Design review: a minibinder against an Alteromonadales HAD-superfamily hydrolase

The target is a subfamily IB hydrolase of the HAD superfamily from Alteromonadales, and the sequence used may be one domain of the protein. The binding site combines its N-terminal segment with nearby helices, loops and a strand.

Target sequence: MWQHNLVTTKPCAFFDVDNTLISIKSMFSFMNYLQRESNLISAELIDEVDVKLKYLFAESTPREHINEYYYSLFNGISVNALVKEAQAWYLSVCGQADFFHQHTLARLRHHQEEGYNIVFVSGSGLAMLLPLAEQLNVNAILCAPQTKAGGKYMGTLYDLPCIGEGKAHYIRRFFQQFDNADVSEISVAYGDDISDFPMLDSVGKGCLVNPEDKTLLANKTKYFSVLTAGVVR

Starting minibinder, 77 residues: MSKEAFIDSLRAALAAAFPFSDEELDEILSNVEKQPMPSEGKFSLYEYEDADGTIDFYVSPKPDGRLFIIVQRLLND

The predicted pose of the binder on its target:
């Protein structure tokens, strides 16, 4: 986990990022950017990985396995070079209309005003999250645990993908820094999908953002609150 | 921002993030001093290894003279 000015006496607001806080899927947007705008990774390798990812999705492969496979794309790539490309990618997308889900962003800013720690919980790697985390001044990032050696990615993860039960795993470990036994009960979490239910169950107040019908149906047995983004034009 | 101000701000941020001793901070920062300071608005990764594991941190100098610093400590198994 990554920390910036964490306040261990305050509760946390956990945010899923893609489709919850921002309107894009970071991993696929970044992969497309790398193919079209960068020479860091060969376009042929990116195309091969993209084809395989589509196949894995079509076969209903568990999202944890798909997440692990995605990171194989970065095997042998300089960490600093990828961070530089991810910053350039972020600048290329963050100015688009409706980049933020404004209702979710308003909740994040409200929690900041109340002194909550803002925490990202995402299947994305740190490089994709850094520019957004800086922009929003977040206090921690729970993300894909990419293995590094000698300033390069190894193409593997050293712990669980930050997906589904992996999100709950990282939140549970994250709370171990807090002395207050009630911190989880007074914390909040925001996600958009059934895969976020383990995260939402890890806190006293779980909230679904713009959920699809199947997710709303599954919520009948969970009773998470619902935040629907209005049309902002 | 001067390199001296950068190192002082980084020391304060690392001390706030984890219970580092003064000796550990001195060692981490002596390694950082040997490396280029990141450009304003850009991230640089710094890494420090010891017997217990690794400390990684990304640093970005801000236009107002402050730093954005995000830190991870990975302990060996």

All structures and outcomes here are computed predictions, and none is a lab measurement. In the starting model, the binder meets the site with three strands and a loop. Each variant is made from the best design so far, called the template, and compared with it.

1. In our computational screen, Y58Q/Q72M is predicted to weaken binding sharply. In the template, binder Y58 on the second strand lies among target W2, V83, L126 and L130, while binder Q72 on the third rests against W2 and hydrogen-bonds to target Y158. The variant cannot be placed reliably. Removing an aromatic ring from a hydrophobic patch and giving up a hydrogen bond are both plausible costs.

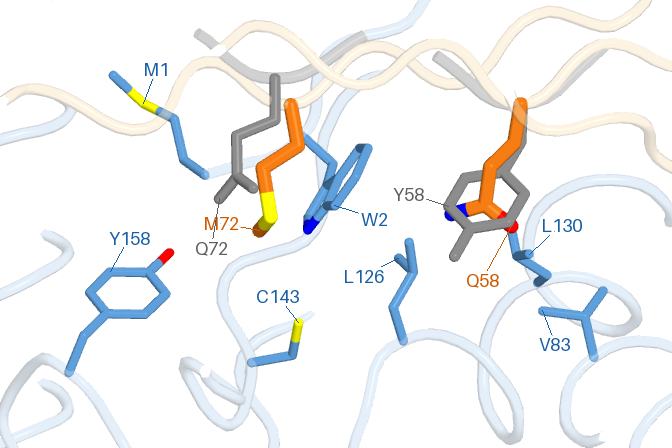
Y58Q/Q72M laid onto the template's pose near target W2, V83, L126, L130 and Y158, with old side chains gray, new ones orange and target residues blue. Each close-up shows one of several predicted models, with close polar atoms joined by dashes; the discussion ignores those that don't recur across predictions.

2. Per the modelling, F68R/I69D appears to compromise binding severely. Binder F68 originally contacts target H4, A133 and E134, and I69 makes a backbone hydrogen bond to H4. No dependable pose emerges afterward. Adjacent charges in place of hydrophobic residues could disturb the interface or the third strand itself.

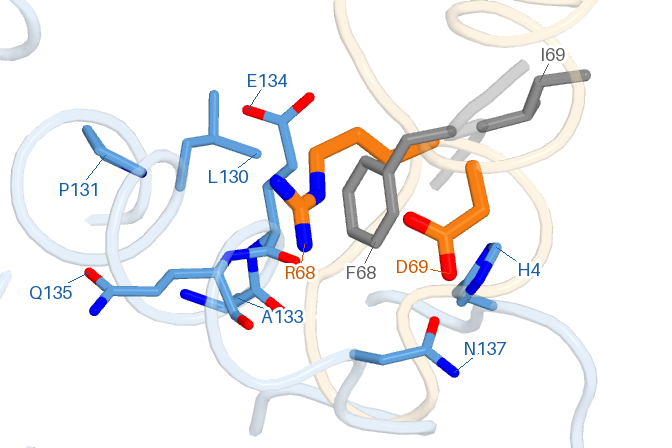
F68R/I69D overlaid on the template's pose, beside target H4, A133 and E134.

3. With K42E/F57L, the modelled complex seems more loosely bound. Binder loop residue K42 grazes target Q87, whereas E42 grazes target K84. Binder F57 has a marginal contact with target W2 that leucine does not keep, and the neighboring D56 also stops resting against W2. Reduced packing around this tryptophan may explain the decline, though the charge reversal could contribute.

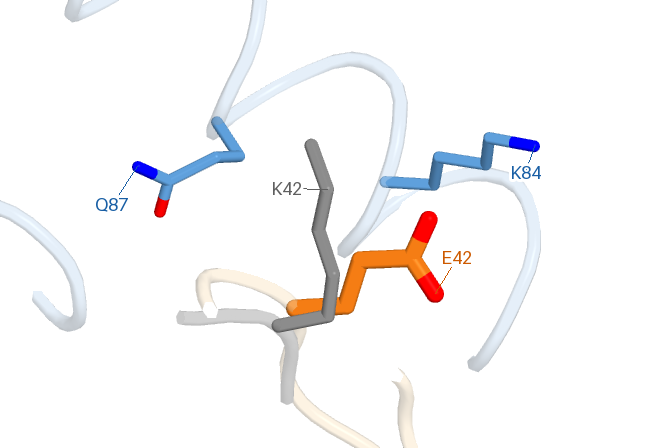
K42E with target K84 and Q87.

4. Y58R/F68Y on the binder: predicted binding far down against the template. The original rings meet target W2, V83, L126 and L130 (Y58) and H4, A133 and E134 (F68), but the new contacts are too uncertain to read. Arginine brings a charge to a hydrophobic patch, which looks more disruptive than adding a hydroxyl at 68, although neither substitution is tested alone.

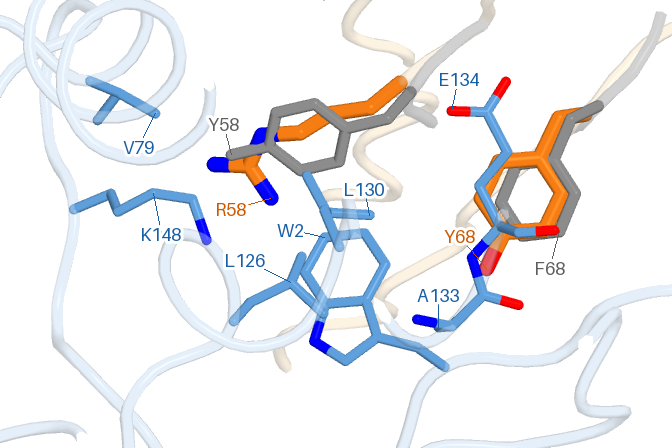
Y58R/F68Y laid onto the template's pose, with target W2, L126, L130, A133 and E134.

5. Our screen predicts that K42A/Y58R weakens binding greatly. The model finds no trustworthy arrangement for the complex. Binder K42 only brushes target Q87, so the loss of Y58's hydrophobic contacts is the likelier cause. That reading fits variants 1 and 4, which also replace this ring with a polar or charged side chain.

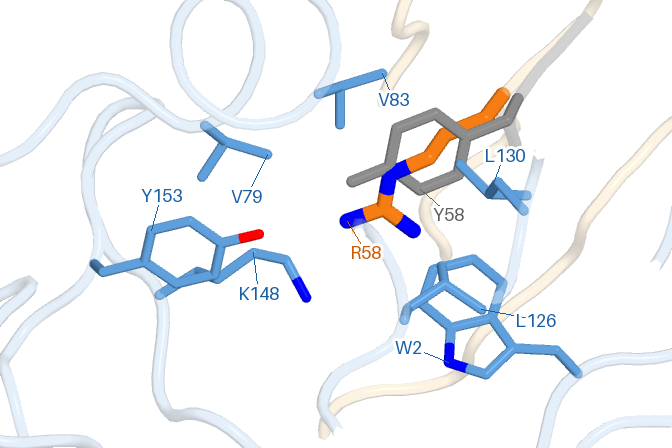
Y58R overlaid on the template's pose, among target W2, V79, V83, L126 and L130.

6. According to the prediction, D56L/F68L appears to compromise binding badly. Binder D56 lies against target W2 and forms a salt bridge with target K148, which leucine cannot do. At 68, leucine remains hydrophobic but lacks the flat ring that meets target H4, A133 and E134. The variant has no reliable pose, and either loss could be responsible.

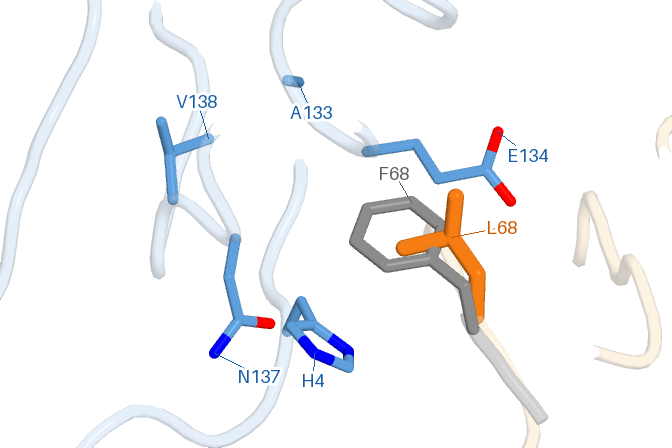
F68L laid onto the template's pose, near target H4, A133 and E134.

7. With K42G/F68S, the predicted complex seems much more loosely bound. Its geometry is again uncertain. Serine is probably too small to replace binder F68 against target H4, A133 and E134, while glycine may loosen the binder loop near target Q87. Every replacement of F68 so far accompanies a large decline, which suggests a preference for phenylalanine, although each comes with a second substitution.

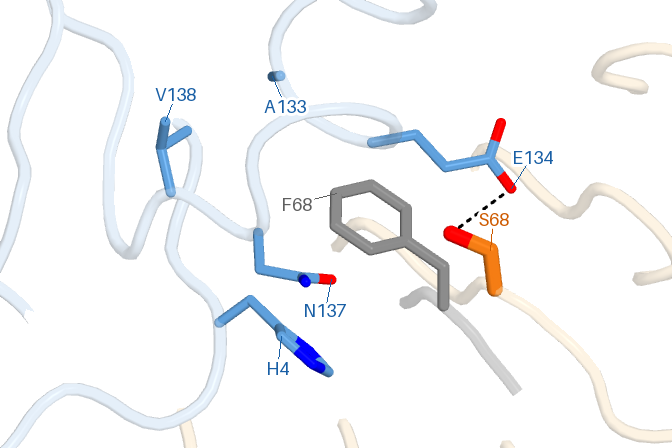
F68S with target H4, A133, E134, N137 and V138.

8. F57R/I70T on the binder: computed binding steeply down from the template. Binder I70 sits against target W2, Q3, H4 and I141, while F57 only skims W2. The variant cannot be positioned with confidence. Threonine may be too small and polar for the space at 70, and arginine at 57 could separately unsettle the second strand.

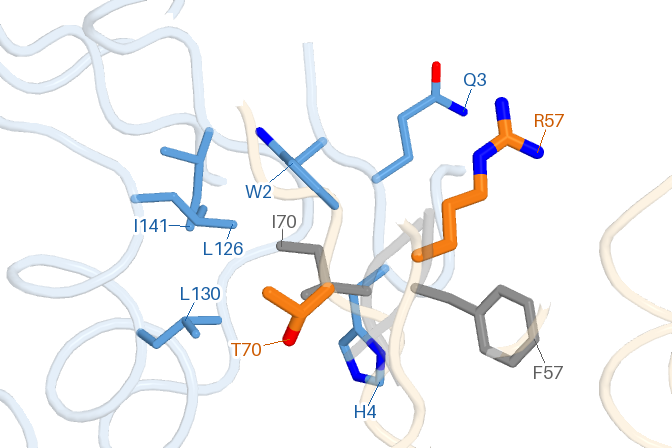
F57R/I70T overlaid on the template's pose, with target W2, Q3, H4 and I141.

9. In the screen, F18L/I70A is predicted to weaken binding markedly. Binder loop residue F18 makes only a glancing contact with target Q3, whereas alanine at 70 removes most of the side chain that meets the target's N-terminal segment and I141. No credible pose results. An unfilled space at 70 is a reasonable inference, though F18 might also support the binder's fold. The starting design is still the template.

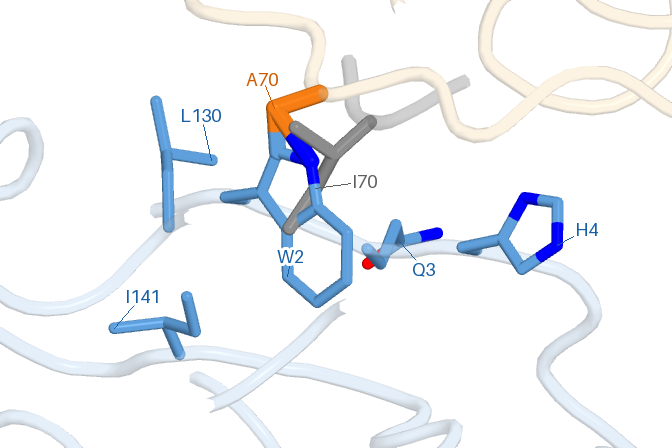
I70A with target W2, Q3, H4, L130 and I141.

10. Per the modelling, S2T/S60Y appears to boost binding. Binder position 2 has no persistent target contact as either serine or threonine. On the second strand, S60 hydrogen-bonds to target E134, and Y60 instead lies against that residue. A broad ring covering the glutamate may be worth more than a small polar contact that competes with water. Both substitutions enter the template.

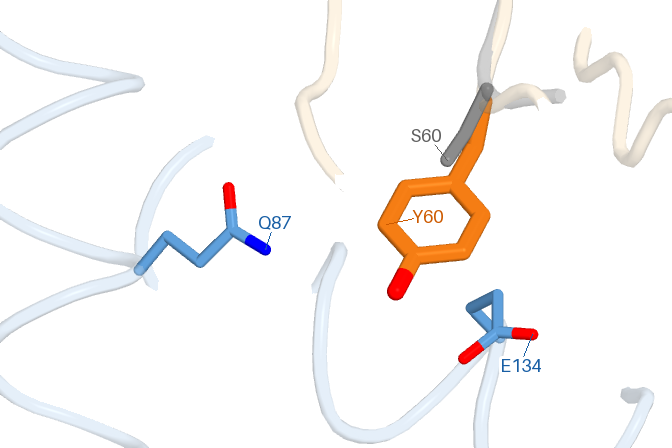
S60Y with target Q87 and E134.

11. With E47P/I70V, the computed complex seems far more loosely bound. Binder E47 lightly touches target K148, and I70 contacts target W2, Q3, H4 and I141. The variant's own contacts cannot be assigned reliably. Valine shortens the side chain at 70, as threonine and alanine do, but proline also removes a backbone hydrogen-bond donor and could distort the first strand. Neither substitution is kept.

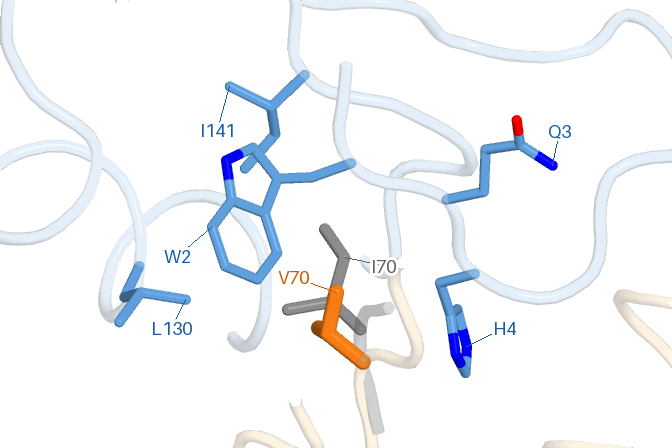
I70V laid onto the template's pose, among target W2, Q3, H4, L130 and I141.

12. E24K/I70M on the binder: predicted binding up against the template. Position 24, in the binder's second helix, makes no sustained target contact before or after. M70 keeps isoleucine's contacts with target W2, Q3, H4 and I141 and also reaches L130, while binder A17 and V71 gain packing against Q3. The longer, more flexible methionine probably fills this space better, consistent with the declines that accompany shorter side chains. Both substitutions are carried forward.

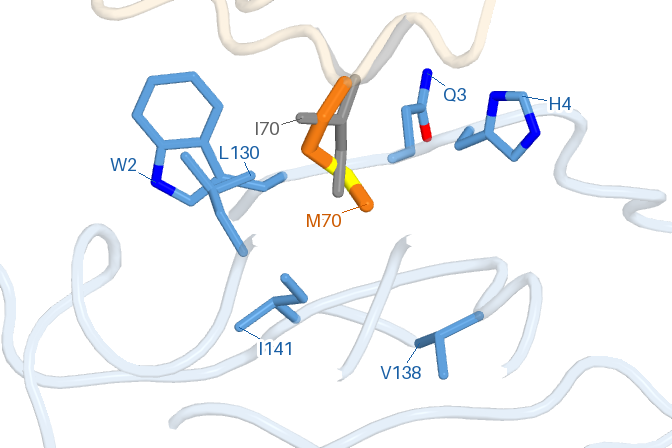
I70M with target W2, Q3, H4, L130, V138 and I141.

13. In our computational screen, E27A/K62R is predicted to leave binding about unchanged. Binder position 27 has no lasting contact with the target in either form. K62 rests against target E134, whereas R62 forms a salt bridge with it and hydrogen-bonds to its backbone and to target N137. Meanwhile, binder A17 loses its contact with target Q3. That loss, or the cost of stripping water from polar groups, may offset the new bonds. The template stays as it is.

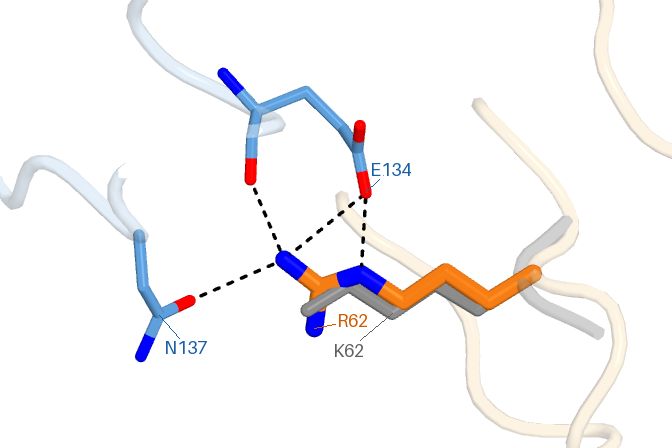
K62R with target E134 and N137.

14. Per the prediction, I69F/Q72L appears to compromise binding heavily. Binder F69 retains the backbone hydrogen bond to target H4 and adds packing against it, and M70 gains a contact with target V138. L72 still meets target M1 and W2 but lacks glutamine's hydrogen bond to Y158, and binder A17 loses target Q3. The missing hydrogen bond is a plausible cause that also fits Q72M in variant 1, although the bulkier residue at 69 cannot be excluded. The variant is set aside.

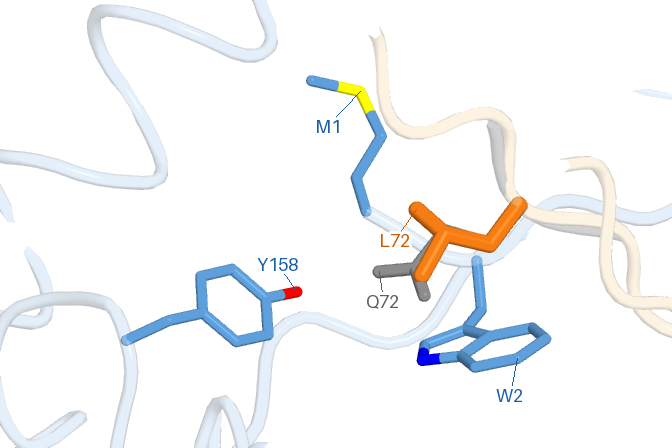
Q72L with target M1, W2 and Y158.

15. With Y60S/M70I, the modelled complex seems much more loosely bound. Both positions return to their starting residues: binder S60 trades packing against target E134 for the earlier hydrogen bond, and I70 no longer reaches target L130. The contact between binder A17 and target Q3 also disappears. Because S2T and E24K remain, this comparison supports Y60 and M70 as a pair, without dividing the credit between them. The template keeps both.

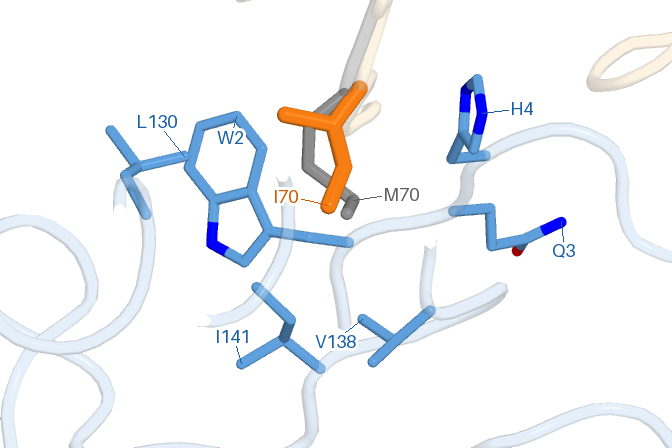
M70I with target W2, Q3, H4, L130, V138 and I141.

The best design overall is variant 12, which carries S2T/E24K/S60Y/I70M. It is predicted to bind far better than the start, and its interface is modelled with confidence.

Final sequence: MTKEAFIDSLRAALAAAFPFSDEKLDEILSNVEKQPMPSEGKFSLYEYEDADGTIDFYVYPKPDGRLFIMVQRLLND

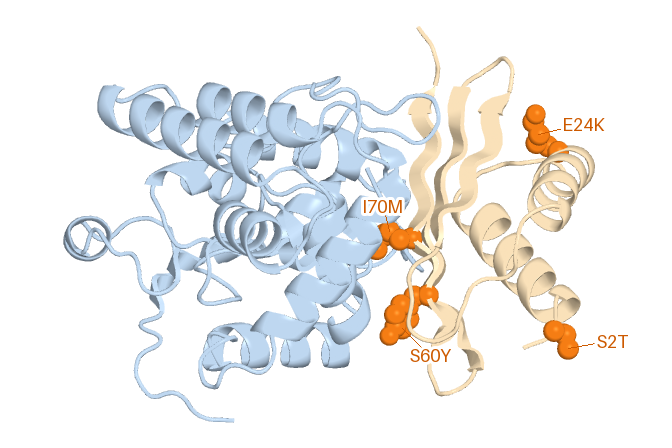
The whole final complex, with the target pale blue, the binder pale orange and the side chains that differ from the start as orange spheres.

The predictions favor a binder whose third strand runs along the target's N-terminal segment, with backbone hydrogen bonds from binder I69 to target H4 and from V71 to Q3. Around this pairing they favor large hydrophobic or aromatic side chains: methionine at 70 reaching target L130 and I141, tyrosine at 58 against W2, V83, L126 and L130, phenylalanine at 68 against H4, A133 and E134, and tyrosine at 60 over E134. The polar contacts to preserve are binder Q72 with target Y158 and binder D56 with target K148. Binder G41, F43, L45 and L74 also contact the target, but their preferences are untested.

The predictions disfavor shortening position 70, replacing the rings at 58 and 68, and exchanging D56 or Q72 for hydrophobic residues. Proline in the first strand is also suspect, and extra polar bonds from position 62 come with no evident gain. Since every variant pairs two substitutions, each single-position preference remains an inference.